# Exploring a minibinder interface with a DUF2971 protein

The target is a DUF2971 domain-containing protein from Enterobacterales.

Target sequence: MILYKYVDLCTGMKIVRNPSVKFTHPYDLNDPFEITSSFYEADDHDYSHKNNYSNLLKLTLSYGVLSLSRAPLNALMWAHYAKGERHGDSEFIHLGKKNTTHGGLVIGIDADTAGLNDEKNNIIPARFGSVIYTSTKPTSKFNDSENISIIEGMVTHYNYKYLEALQRMFLYKSVDWSYEEEVRVVRNIIRDHQKEFSQGIISIDKNSIKEIYIGSIHGFPLESAKFIFSEIKKNLPNCKVLLCNTNGKGWGINAEPFGN

Starting binder: MKMLSKEELKEMTEEFIKEMADEGFDSFKGLEIDFPEYDNFPEAFKVIYKVGKKLMEAAPKEGEEAIQAVDDFIDKLFA

A model of the two together, with the target as the first chain:
Amino acid sequence: MILYKYVDLCTGMKIVRNPSVKFTHPYDLNDPFEITSSFYEADDHDYSHKNNYSNLLKLTLSYGVLSLSRAPLNALMWAHYAKGERHGDSEFIHLGKKNTTHGGLVIGIDADTAGLNDEKNNIIPARFGSVIYTSTKPTSKFNDSENISIIEGMVTHYNYKYLEALQRMFLYKSVDWSYEEEVRVVRNIIRDHQKEFSQGIISIDKNSIKEIYIGSIHGFPLESAKFIFSEIKKNLPNCKVLLCNTNGKGWGINAEPFGN
Amino acid sequence: MKMLSKEELKEMTEEFIKEMADEGFDSFKGLEIDFPEYDNFPEAFKVIYKVGKKLMEAAPKEGEEAIQAVDDFIDKLFA
């Protein structure tokens, strides 16, 4: 299963040269409402007391979320997350002002090869990480003592008995974001005893990067696309490369195989 | 039990930062937290979270002990 990460050009080239993914603390996610579905406040903050805030703190410090998409050609995702260079940098100087939007990369990662479906290291593997888009938040409290271990940041692996808790804590999102087609992978980044980068960054197998989409909308220079292609092939020789273009008759983004 | 005032949260947070620096967590030495406009506990939690992240970054191989230190700090705030 190939899942897609939308990145700005600078970040994308770093990943090409050193394949990795970043797990972000739940509280740092772009939508601040995403974690409140597990924690709601009483009308009186004194009764929403230290146990709820202690649990929220343990949750968000202990776990990290990797956000991926099922869709590589979503125009809104390109505009918000896959931006080009704004100013001349050392190797991308001609990409600066001309490629400020839609000028990044979309990286297609095979979840199995990247270890994102491993139940020993992921409390939510990618195959169970589909976001549940709703118009209303779950409001009931956790009533099962077995769920306390997840809330307190103690769980390090996937266990199906926690499925409802995992969904409520990590996978509910407003239907307004359903265009993202988001899939989440969740890890315990404190108690992961294998090979952990500081601050939630984990190396992945370079062969897990199966395809890369180069943004080339609104006058992206062909010379810049050729340079990016050569860097991709230098580091990831088996990676399929595609060049994105606007759909002349529609609102969508098209992609065609690029280079030789 | 009443929610802490902004001044109480600031004083206790600065004391905790100093204690962590004195215990040898180098990233806490000279750490300043911006206490922006504070009108409810969700804003206060943002400050507590930033402190917790800094403790986690300072002691990555002692992550469980760092979490416990922050949890003990929460207990002190709401005692």

All structures and outcomes here come from model predictions, and none from experiment.

## The binder's second helix

Q: What does F41->N do to the starting binder?

A: The modelled interface deteriorates sharply. F41 rests against target Y53, whereas the mutant cannot be placed reliably. A small polar amide is probably a poor substitute for that ring.

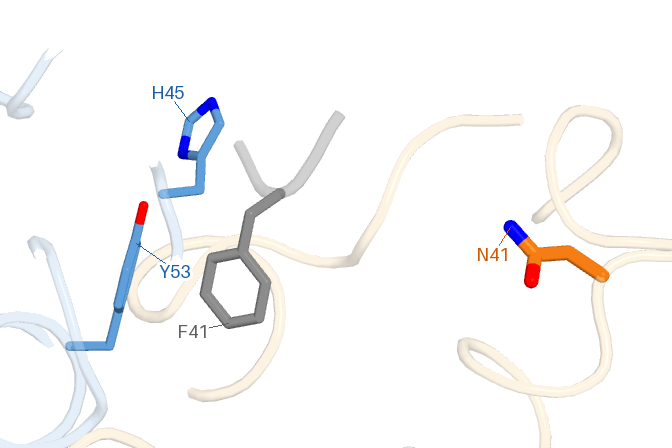
F41->N on the earlier pose near target H45 and Y53, with old side chains gray, new ones orange and target residues blue throughout. Only one of the repeated predictions is pictured each time, with dashes for its possible hydrogen bonds; the description keeps to bonds found in a majority of the models.

Q: How does E57->P fare?

A: It ranks far lower. E57 only grazes target Q199, yet the binding mode becomes uncertain. Proline may disrupt the helix, though losing glutamate could also matter.

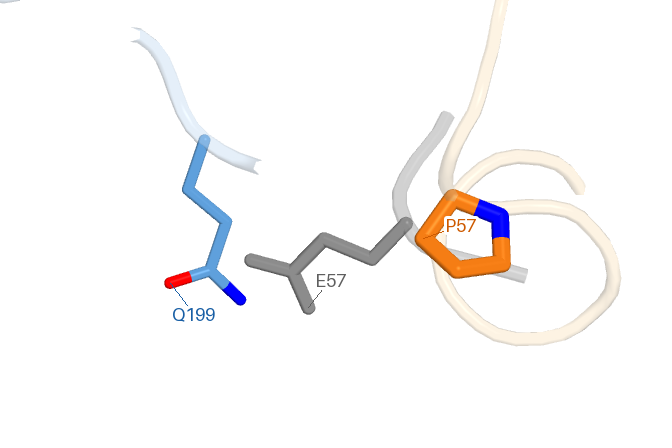
E57->P on the earlier pose, near target Q199.

Q: And F41->K + E57->L?

A: The predicted effect is negative, with no dependable pose. A charged chain replaces the ring beside target Y53 and a hydrophobic one replaces glutamate, so either could be responsible.

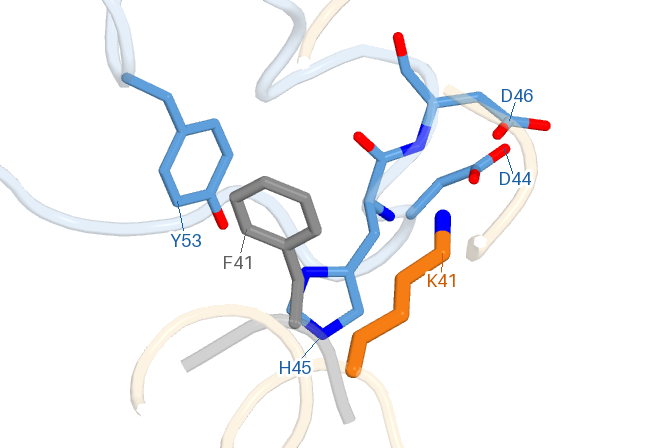
F41->K on the earlier pose, near target D46 and Y53.

Q: What about F41->Y + Y49->M?

A: The pair is predicted to be harmful, and its placement is unclear. Binder Y49 lies against target Y27, D28, L57, T60 and L61 and hydrogen-bonds to D28. Methionine lacks its ring and hydroxyl, a plausible cost, although the edit at 41 may contribute.

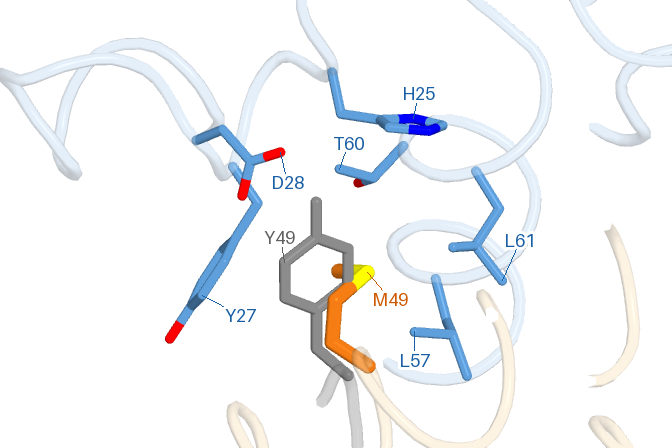
Y49->M among target Y27, D28, L57, T60 and L61.

Q: Where does F41->W + F45->S rank?

A: Far lower, without a trustworthy pose. Binder F45 covers target Y27, Y53, L56 and L57, a largely hydrophobic patch that serine seems too small and polar to fill. Tryptophan's share is unknown.

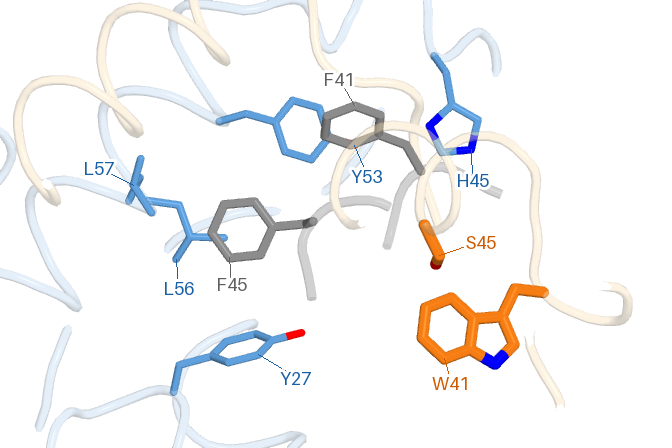
F41->W + F45->S on the earlier pose, near target Y27, Y53, L56 and L57.

Q: What happens with Y49->N?

A: The modelled interface deteriorates. Asparagine still touches target Y27 and L57 but loses T60, L61 and D28, including the hydrogen bond. The binder shifts, and its E64 stops packing against target R191. Polarity apparently cannot replace tyrosine's reach.

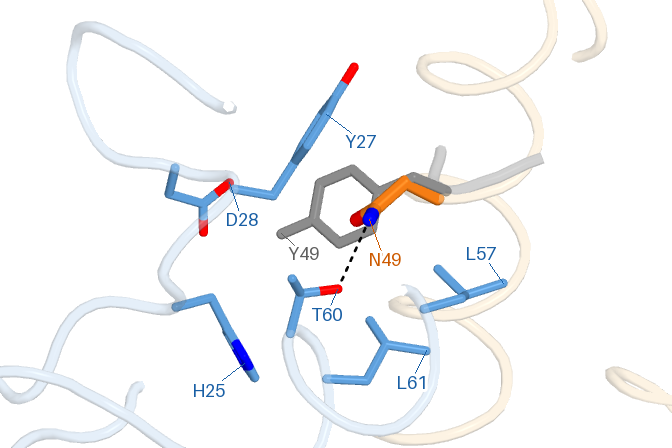
Y49->N near target Y27, D28, L57, T60 and L61.

Q: How about the neighbouring I48->Y?

A: It is predicted to destabilize the complex greatly, leaving the pose unresolved. I48 only brushes target L57, so its contacts explain little, but the site may be particular about shape or polarity.

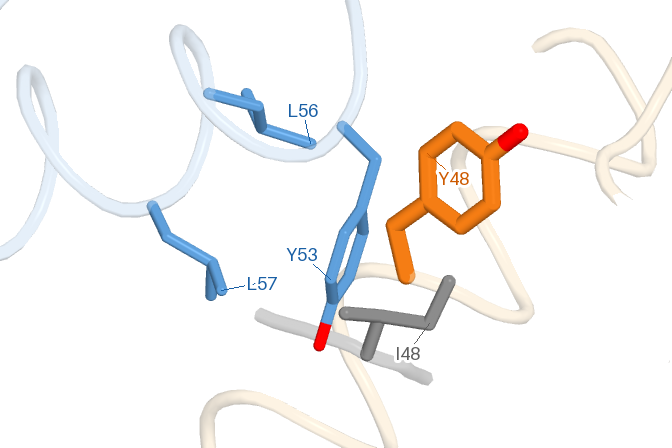
I48->Y near target Y53, L56 and L57.

Q: What comes of F41->M + I48->D?

A: The mutant ranks much lower and has no convincing placement. It removes the ring at target Y53 and puts a charge where isoleucine bordered target L57. Both may weaken hydrophobic packing.

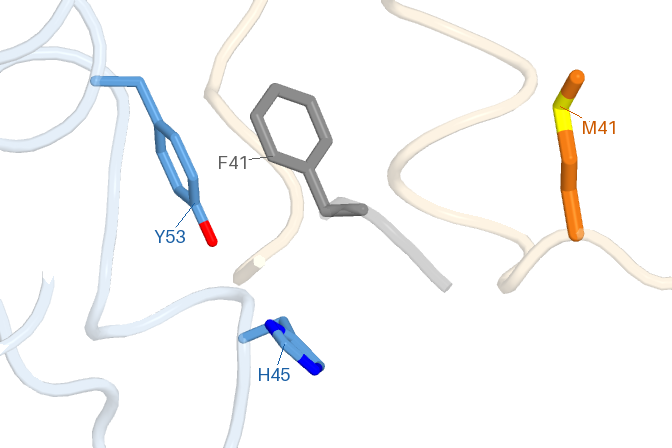
F41->M on the earlier pose, near target H45 and Y53.

## The amino terminus and the two contacting helices

Q: What does K2->R change?

A: The predicted effect is neutral. Binder K2, in a loop, has no steady partner, and arginine just reaches target D46. Binder F41 gains contact with target L56, while binder E64 loses its packing and salt bridge with target R191. The starting binder remains the working design.

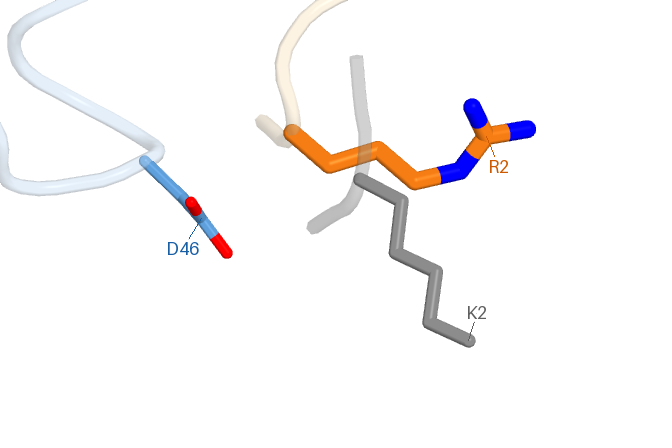
K2->R near target D46.

Q: And F41->V + E64->D?

A: The predicted effect is strongly negative, and the pose is uncertain. Valine offers target Y53 less surface, and aspartate keeps the charge that pairs with target R191 in the third helix but shortens its reach. Their effects cannot be separated.

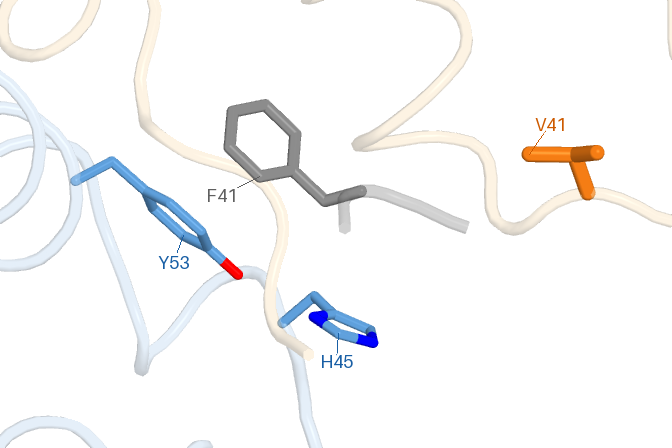
F41->V on the earlier pose, near target H45 and Y53.

Q: How does K46->Y + E57->N turn out?

A: It ranks far lower, with no reliable binding mode. Binder K46 lies against target Y27, where a rigid ring may fit less well than flexible lysine. However, E57 changes too, as in two earlier mutants that ranked lower.

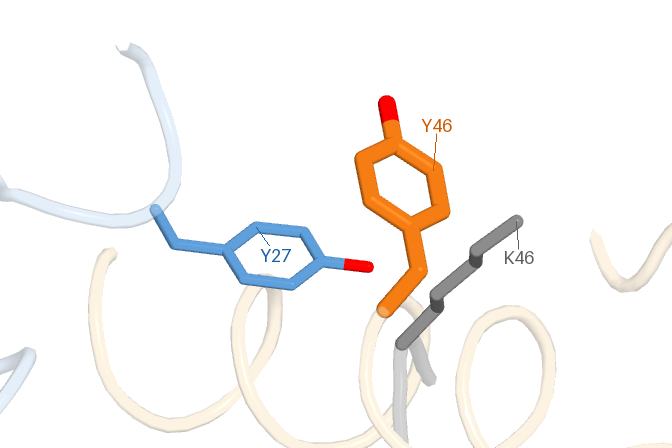
K46->Y beside target Y27.

Q: What about A44->F + P60->A, both in the second helix?

A: The modelled interface improves greatly, and this becomes the working design. Neither original residue has a steady target contact, nor does F44, but A60 now packs against target I190. Binder Y49 gains target H25, while binder E64 loses packing on target R191. Alanine may regularize the helix and phenylalanine may support the fold, but neither is tested alone.

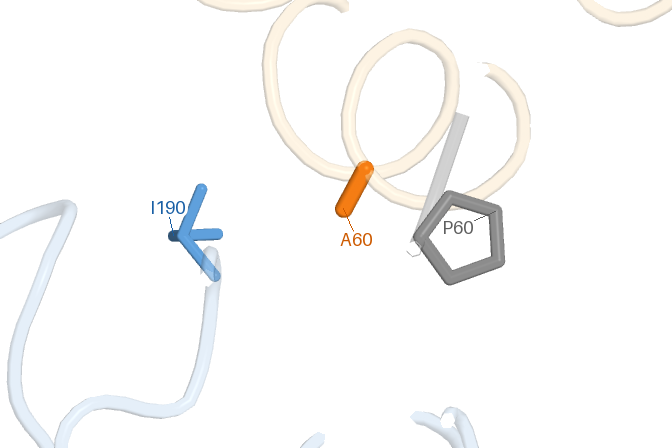
P60->A beside target I190, with the old binder laid onto the new pose.

## The third helix and its surroundings

Q: What follows from D71->Y?

A: The edit is predicted to be helpful and joins the working design. D71 touches target K58 and forms a salt bridge with target R191. Tyrosine gives up that bridge, keeps K58, adds packing on target E152 and I190, and hydrogen-bonds to target S62 and the E152 backbone. This mixed site seems to suit a long side chain with a polar tip.

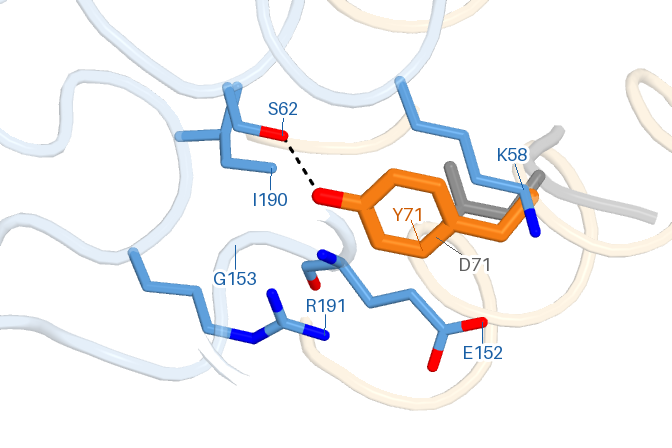
D71->Y among target K58, S62, E152, I190 and R191.

Q: Does A79->S, at the binder's tail, matter?

A: It is predicted to be harmless, with no gain, and is not kept. Both residues only skim target K50, so the hydroxyl seems to have little to do.

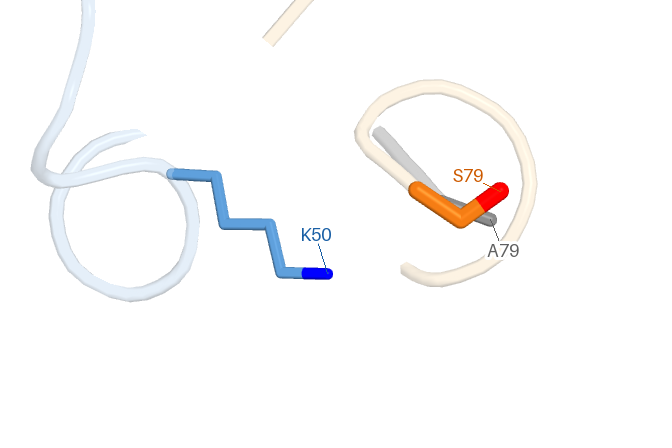
A79->S near target K50.

Q: What do G52->M + Y71->R do?

A: The ranking holds level, and the working design stands. Binder G52 grazes target L61, and methionine also grazes L57. Arginine keeps tyrosine's hydrogen bonds and its contact with target K58, but loses packing on target E152 and I190 and brings like charge near target R191. With other contacts rearranging too, gains and losses may cancel.

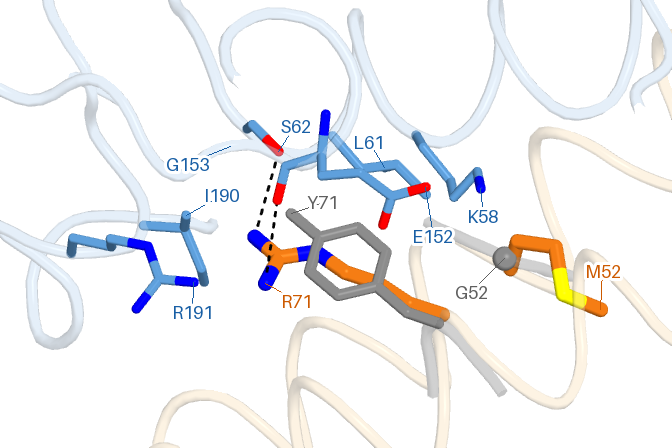
G52->M + Y71->R near target K58, L61, S62, E152 and R191.

Q: And E43->D + G52->L, in the second helix?

A: The predicted effect is neutral, and neither edit is kept. Binder position 43 stays clear of the target, while leucine packs against target L57 and L61. Binder Y49 loses target H25 and binder D75 loses its hydrogen bond to target S54, perhaps offsetting that packing.

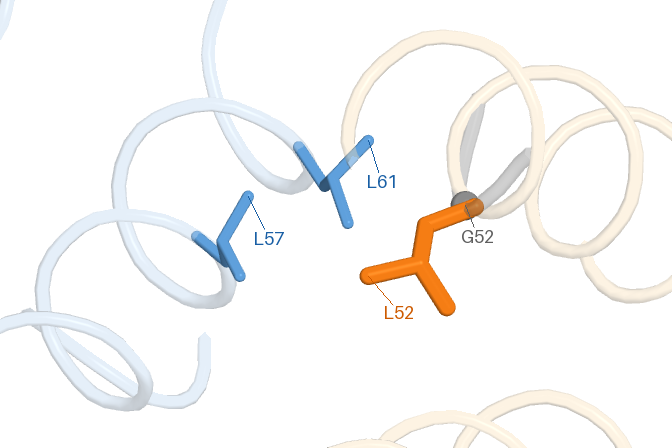
G52->L beside target L57 and L61.

Q: How does I67->V compare?

A: It ranks about the same and is set aside. Isoleucine packs against target I190 and R191, which the shorter valine hardly reaches, and binder F78 loses target L57. Close packing at 67 appears dispensable.

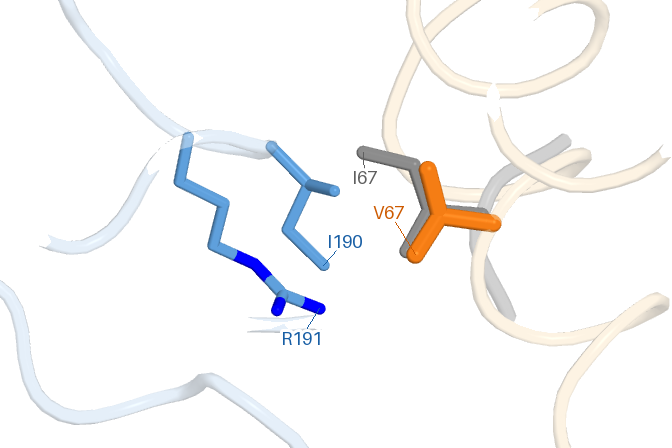
I67->V near target I190 and R191.

Q: What results from F41->W + I67->Y?

A: The mutant ranks lower and is not adopted. W41 still meets target Y53, and Y67 retains target I190 and R191, adding a hydrogen bond to the I190 backbone. Binder K53 and M56 gain target L61, but binder Y71 loses target I190. The rings at 67 and 71 may compete, or tryptophan may be the cost.

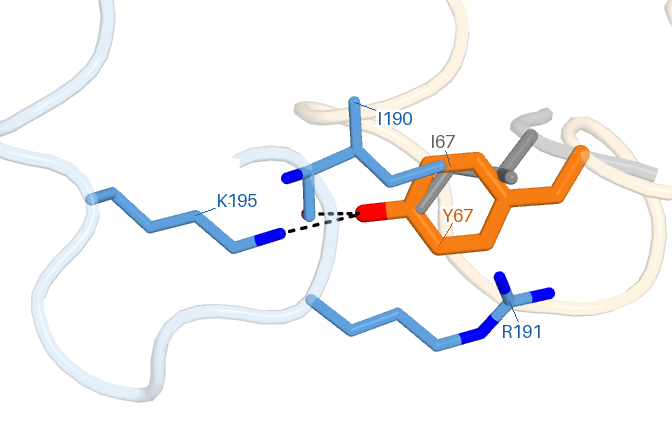
I67->Y near target I190, R191 and K195.

## The whole interface

The best design carries A44->F + P60->A + D71->Y. It ranks far above the start, and its interface is predicted with confidence.

Final binder: MKMLSKEELKEMTEEFIKEMADEGFDSFKGLEIDFPEYDNFPEFFKVIYKVGKKLMEAAAKEGEEAIQAVYDFIDKLFA

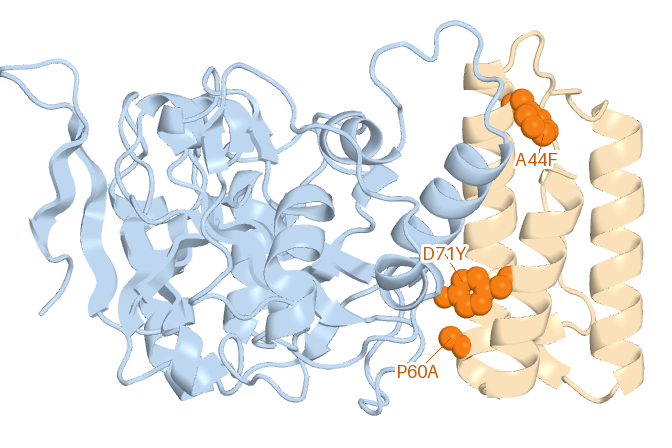
The final complex, with the target pale blue, the binder pale orange and the changed side chains as orange spheres.

The predictions favor hydrophobic cover over target Y27, Y53, L56 and L57, shared among binder F41, F45, I48, I74 and F78. They also favor two tyrosines that combine packing with hydrogen bonds: binder Y49 reaching target D28, and binder Y71 reaching target S62 and the E152 backbone. Binder M56, A60 and I67 supply nonpolar contact with target I190, with A60 favored in company with F44. Salt bridges join binder K53, E64 and D75 to target D28, R191 and K58, respectively, though these are not tested individually.

The predictions argue against small polar residues at binder positions 41 and 49, and probably 45, as well as tyrosine at 48 and proline at 57. Every mutant that replaces F41 or E57 ranks lower, although most carry a second edit. Added contacts alone are no assurance of progress, since larger side chains at binder positions 52 and 67 bring no predicted gain in the pairs tried.